# A helical minibinder for an XRE family transcriptional regulator

The target, an XRE family transcriptional regulator from Bacillota: MHLRFIFEALSDLNAPGEYMRYYRQLRGLTTRQLAEKLNIVPATVLAYEQGRFPIPYDIAVLLAEELQISESLLFDDFCVFISAPYTKLLHTVRKSYGLSQIDFAEKADISPSIYAKWESGSRRPSRKMYQQLKAIYSEI

The starting minibinder, 67 residues long: HENVEGLRLYLAFLRPVIAKAKEQNGGKTLAPEARKHLLEFIESLRRWYPSPEGQALIDEVERIIRQ

Predicted complex (target, then binder):
């Protein structure tokens, strides 16, 4: 009975912050204790758990380790994108539109020099820039 | 457990990308290089979404890539 309710409550979760809170509590950690492990402030832990801010990729990786859970519970679509071979995806997408790096970047309202660094892998896209990519893909 | 809603949104985002790539290759299939890279990408997602629901979503997109 008791374990069944725990599993049913877990099955109702569908956001990274909800999994973060659930497993933090399951591990017996306060927000303060978790914040210390992550080298952030407790208010930030609460903000992530409440869904007020997306969990940064590097923090989500550390959280998965600290809470002993799969990264997939904490990864949103941006984190999945960053963890995948996105440089090859970007190249393939641009080629599918028949565009040079410069022309594609300008069409997407992204600096061509910054976009070139994303395709080469020398710089990771920010969440803001990822949202711009998503917007242009939806319009095309 | 995994974030299936995030996956669903992301795969819905990829469908027009795949369709456009087919158009650039004559309308029905992907060019071999594009297919290889898209398959590598979609395969990388499987470890993050082990549930039957997550795998089924990825399988459907893979089928479209392989058409």
């Amino acid at each position: 009975m008791h374990l069944r309710f725990i599993f049913e409550a877990l099955s109702d979760l569908n956001a990274p912050g909800e999994y973060m809170r659930y497993y933090r509590q399951l591990r017996g950690l306060t927000t303060r204790q978790l914040a210390e492990k992550l080298n952030i402030v407790p208010a930030t832990v609460l903000a992530y758990e409440q869904g007020r801010f997306p969990i940064p990729y590097d923090i989500a990786v550390l959280l998965a380790e600290e809470l002993q859970i799969s990264e997939s519970l904490l990864f949103d679509d941006f984190c999945v994108f960053i963890s995948a071979p996105y440089t090859k995806l970007l190249h393939t997408v641009r080629k599918s539109y028949g565009l040079s790096q410069i022309d594609f970047a300008e069409k997407a309202d992204i600096s061509p020099s910054i976009y070139a660094k994303w395709e080469s892998g020398s710089r990771r896209p920010s969440r803001k820039m990822y949202q711009q990519l998503k917007a242009i893909y939806s319009e095309i | 457990h995994e974030n299936v809603e995030g996956l669903r949104l992301y795969l819905a985002f990829l469908r027009p990308v795949i369709a456009k790539a087919k158009e650039q290759n004559g309308g029905k299939t992907l060019a071999p290089e594009a297919r290889k890279h898209l398959l590598e990408f979609i395969e990388s997602l499987r470890r993050w979404y082990p549930s039957p629901e997550g795998q089924a979503l990825i399988d459907e997109v893979e089928r479209i890539i392989r058409q």

The binder meets the target with two helices. Helix 1 runs from target D77 and F81 past V93 and Y137 to S96 and Y97. Helix 2 lies against target T92, K88, L89 and A84 and reaches E71, S72 and F75.

All structures and effects on binding described here are computed, and none has been tested by experiment. Each variant carries one binder mutation and is compared with the parent sequence, the best design up to that point.

## Helix 1 along target V93, Y97 and Y137

The K20R mutation replaces a binder lysine that rests on target S96 and Y97. Under K20R, predicted affinity moves sharply upward, and the variant becomes the parent sequence. Arginine touches the same two residues, so the contacts alone do not explain the gain.

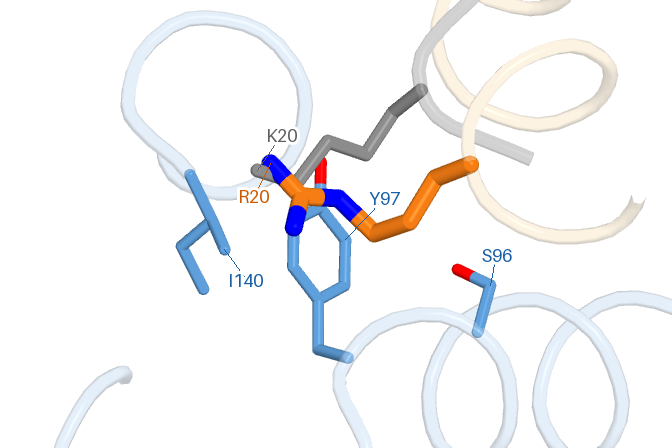
K20R beside target S96, Y97 and I140, with the old side chain gray, the new one orange and target residues blue. Here and below, any dashes link polar atoms that lie close in one sampled model; the description keeps to bonds found in a majority of the models.

Binder F13, which lies against target V93 and Y137, is changed to valine. In the F13V variant, modeled recognition of the target is much poorer. Valine keeps Y137 but loses V93, the binder shifts, and its H1 gives up a backbone hydrogen bond to target S72. A short, branched side chain probably cannot span the surface that the ring covers.

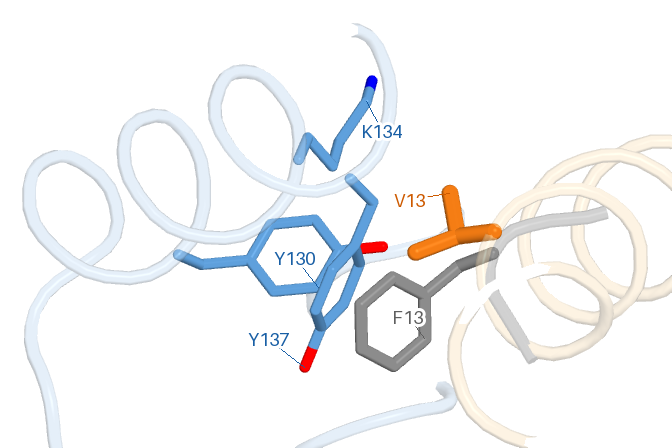
F13V near target Y130, K134 and Y137, with the old binder laid onto the new pose.

R20L puts leucine in place of the arginine on target S96 and Y97. Engineered into the parent sequence, it is predicted to loosen binding. Leucine still touches both residues, but the backbone bond between binder H1 and target S72 disappears. The site may prefer a longer side chain with a charged tip.

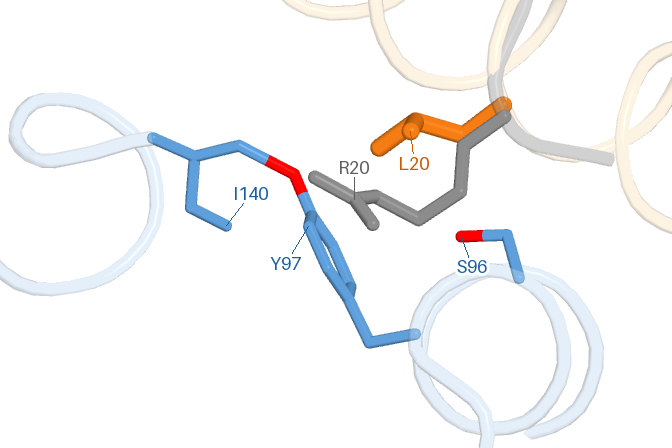
R20L with target S96, Y97 and I140.

F13Y adds a hydroxyl to the ring that contacts target V93 and Y137. Computed affinity rises, and the mutation is carried forward. Tyrosine lies against target K134, Y137 and S138, while binder H1 and N3 gain hydrogen bonds to target F75 and D77, respectively. The likely advantage is a ring that keeps the aromatic contact and offers a polar end to polar neighbors.

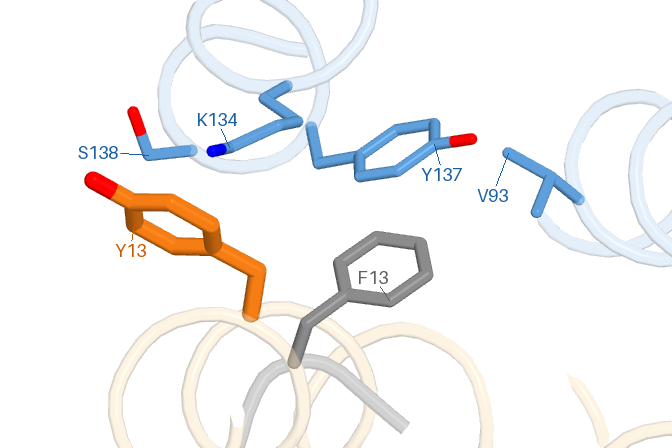
F13Y among target V93, K134, Y137 and S138.

Binder L14 only grazes target L89, and L14R replaces it with arginine. Predicted recognition is far poorer, and the variant has no reliable modeled placement on the target. A plausible cause is the cost of burying a charge beside nonpolar surface.

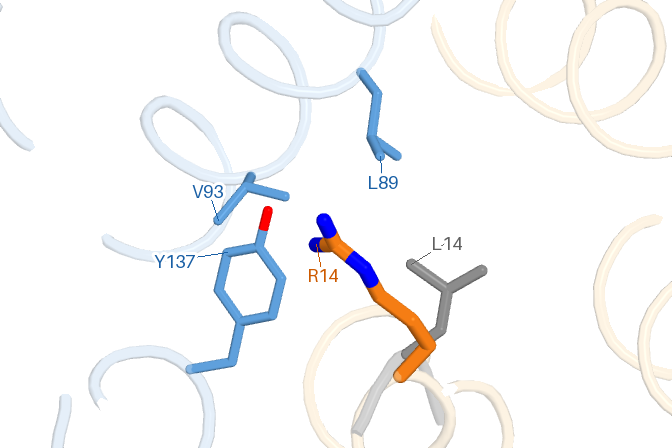
L14R laid onto the earlier design's pose, with target L89, V93 and Y137.

R20M removes an arginine that, in the current parent sequence, rests on target S96 and Y97 and hydrogen-bonds to Y97. The mutation is predicted to loosen binding severely, and no well-defined complex emerges. Methionine, like leucine, lacks both a charge and a side-chain hydrogen-bond donor, which suggests that length alone is insufficient here.

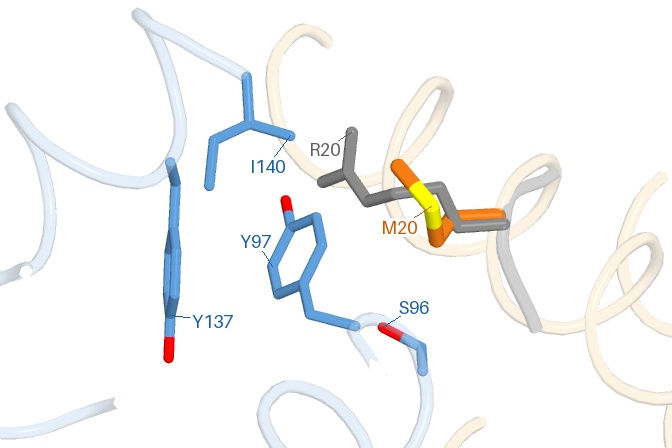
R20M with target S96, Y97, Y137 and I140.

One turn along, Q24R replaces a glutamine that touches target S96 and hydrogen-bonds to the backbone of target K95. Expected affinity drops steeply. The binder's position becomes uncertain, leaving no trustworthy contacts to explain the loss.

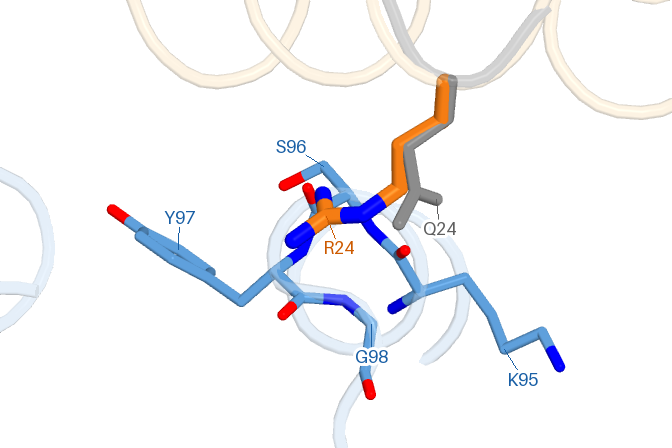
Q24R laid onto the earlier design's pose, with target K95, S96, Y97 and G98.

## Helix 2 over target P85 and F75

F41V shrinks a binder side chain that contacts target F81, A84, P85 and L89. In this variant, predicted recognition is much better, and it becomes the parent sequence. Valine retains only P85, and the binder settles into a different pose. Its H1 leaves target N14 and S72 for L10 and Y19, hydrogen-bonding to the latter, and its N3 also reaches Y19. The bulky ring may have been holding the binder away from a better overall fit.

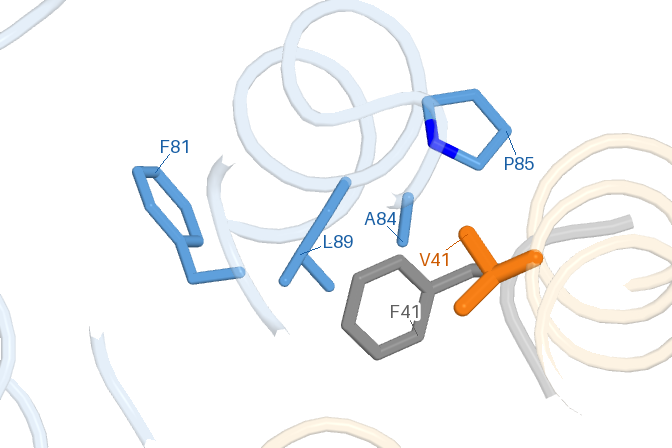
F41V with target F81, A84, P85 and L89.

Binder W48 lies against target E71, F75 and S83, and its backbone hydrogen-bonds to target S72. Introduced into the parent sequence, W48R roughly preserves modeled binding and is not kept. Arginine forms a salt bridge with E71, touches F75 and hydrogen-bonds to S83, while the binder's N-terminal contacts rearrange. The polar interactions appear to compensate for the lost aromatic surface.

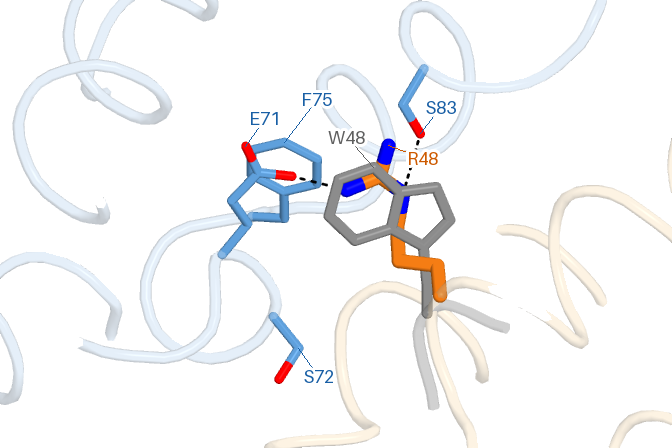
W48R with target E71, S72, F75 and S83.

## The start of helix 1 and the rim of the site

G6L adds a side chain where binder glycine just brushes target F75, D76, D77 and V80. Under G6L, predicted affinity falls a long way. Leucine contacts D76, D77 and V80, but binder H1 and N3 both lose target Y19. Glycine probably permits a close approach that the added bulk disturbs.

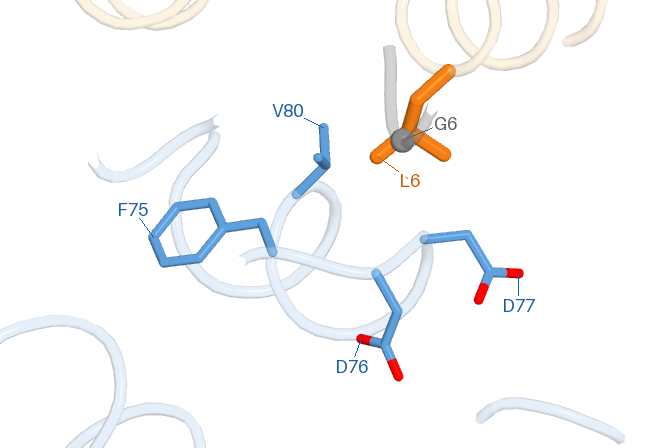
G6L with target F75, D76, D77 and V80.

On helix 2, H37D replaces a histidine lying against target K88 and H91. Computed recognition is essentially intact, and the parent sequence stays as it is. Aspartate forms a salt bridge with K88 but no longer reaches H91, apparently an even exchange.

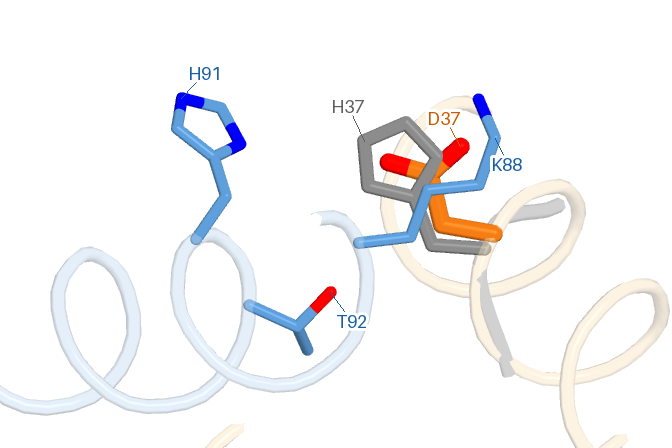
H37D with target K88, H91 and T92.

R20K restores the original lysine where arginine now contacts target S96, Y97, Y137 and I140. The mutation is predicted to leave binding about the same, and arginine is retained. Lysine reaches only S96 and Y97. The earlier advantage of arginine thus seems to depend on context, since F13Y and F41V have entered in the meantime. What both residues offer, and leucine and methionine lack, is a positive charge on a long chain.

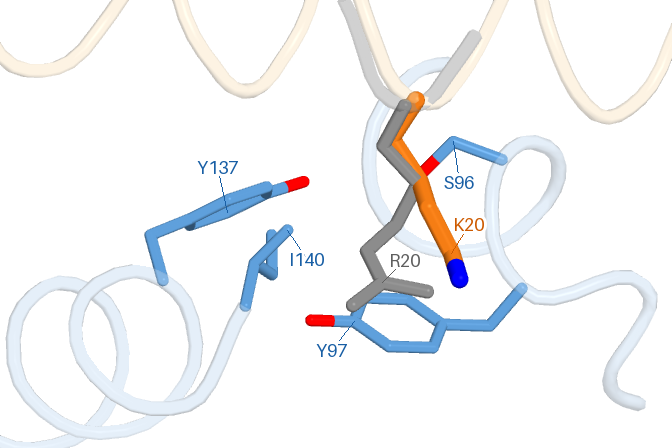
R20K with target S96, Y97, Y137 and I140.

L9G removes a binder side chain that rests on target D77. Modeled affinity hardly moves, and leucine stays. Glycine makes only a glancing contact with D77, so the pairing of leucine with this acidic residue probably contributes little.

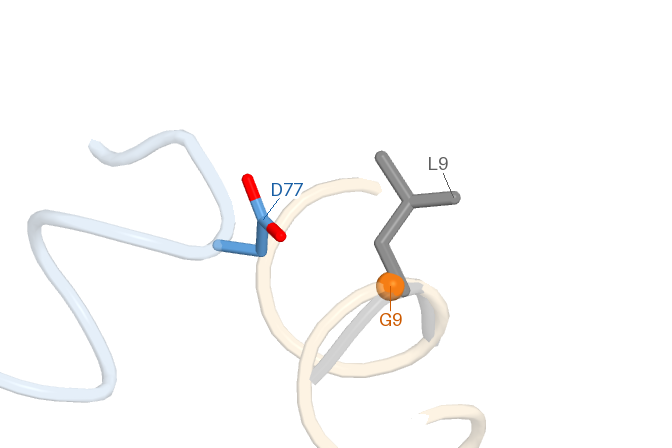
L9G beside target D77.

L7V shortens a binder leucine that makes marginal contact with target V80. In this variant, predicted recognition is much poorer. Valine has no persistent target contact, binder H1 loses target Y19, and binder H37 loses target H91. Leucine may support the binder's own packing or helix, for which the β-branched valine is less suited.

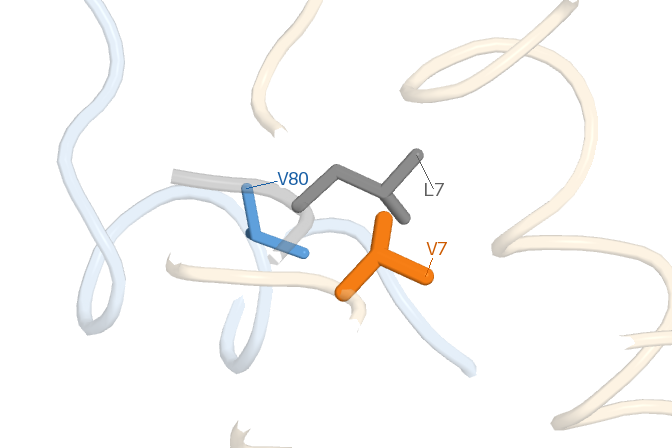
L7V beside target V80.

K36R changes a helix 2 lysine that has no lasting contact with the target. It preserves predicted binding and is not carried forward. Arginine also stays clear of the target, so the exchange presumably has little to act on.

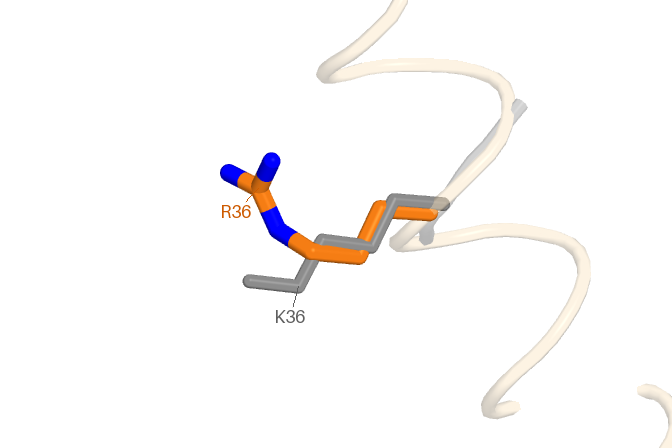
K36R, with no target residue close enough to be drawn.

Q24K replaces a glutamine that now touches only target S96. Under Q24K, expected affinity is about level, and glutamine remains. Lysine makes the same contact. Positive charge alone is therefore unlikely to explain the Q24R result, which could reflect arginine's larger head group or the different parent sequence.

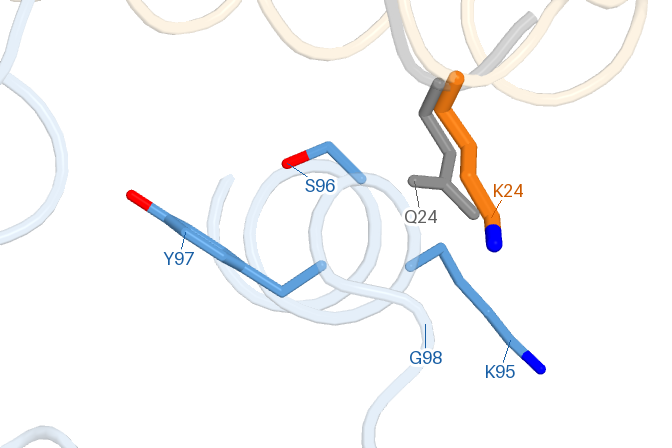
Q24K with target K95, S96, Y97 and G98.

## The interface as a whole

The best design combines K20R, F13Y and F41V: HENVEGLRLYLAYLRPVIARAKEQNGGKTLAPEARKHLLEVIESLRRWYPSPEGQALIDEVERIIRQ

It is predicted to bind far better than the starting design, and its interface is modeled with confidence.

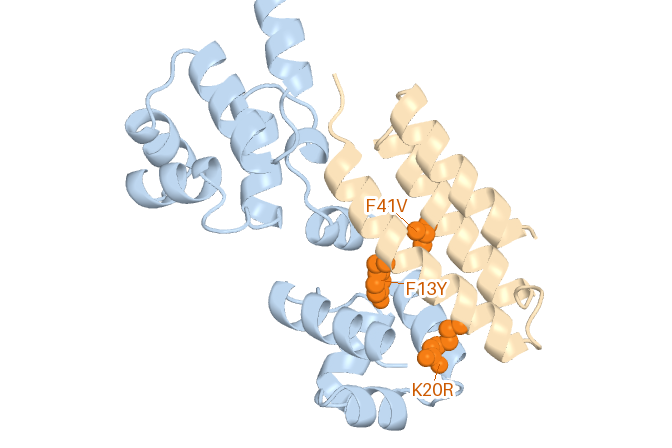
The final complex, with the target pale blue, the binder pale orange and the side chains that differ from the start as orange spheres.

Along binder helix 1, the predictions favor an aromatic residue at position 13, preferably tyrosine, against target K134 and Y137, and a long, positively charged residue at position 20 against target S96 and Y97. They also favor keeping glycine at position 6 and leucine at positions 7 and 14, despite their modest contacts. Binder Y10 and V17 cover the nonpolar surface of target V80, F81, L89 and V93, although no variant tests them.

On helix 2, the predictions favor a small nonpolar residue, valine, at position 41 over target P85, in a pose that brings the binder's N-terminus to target Y19. Binder positions 9, 36, 37 and 48 tolerate the mutations tried, and new salt bridges at 37 and 48 bring no clear predicted gain. The changes to avoid are valine at 7 or 13, bulk at 6, arginine at 14, a nonpolar side chain at 20 and, at least with F41 present, arginine at 24.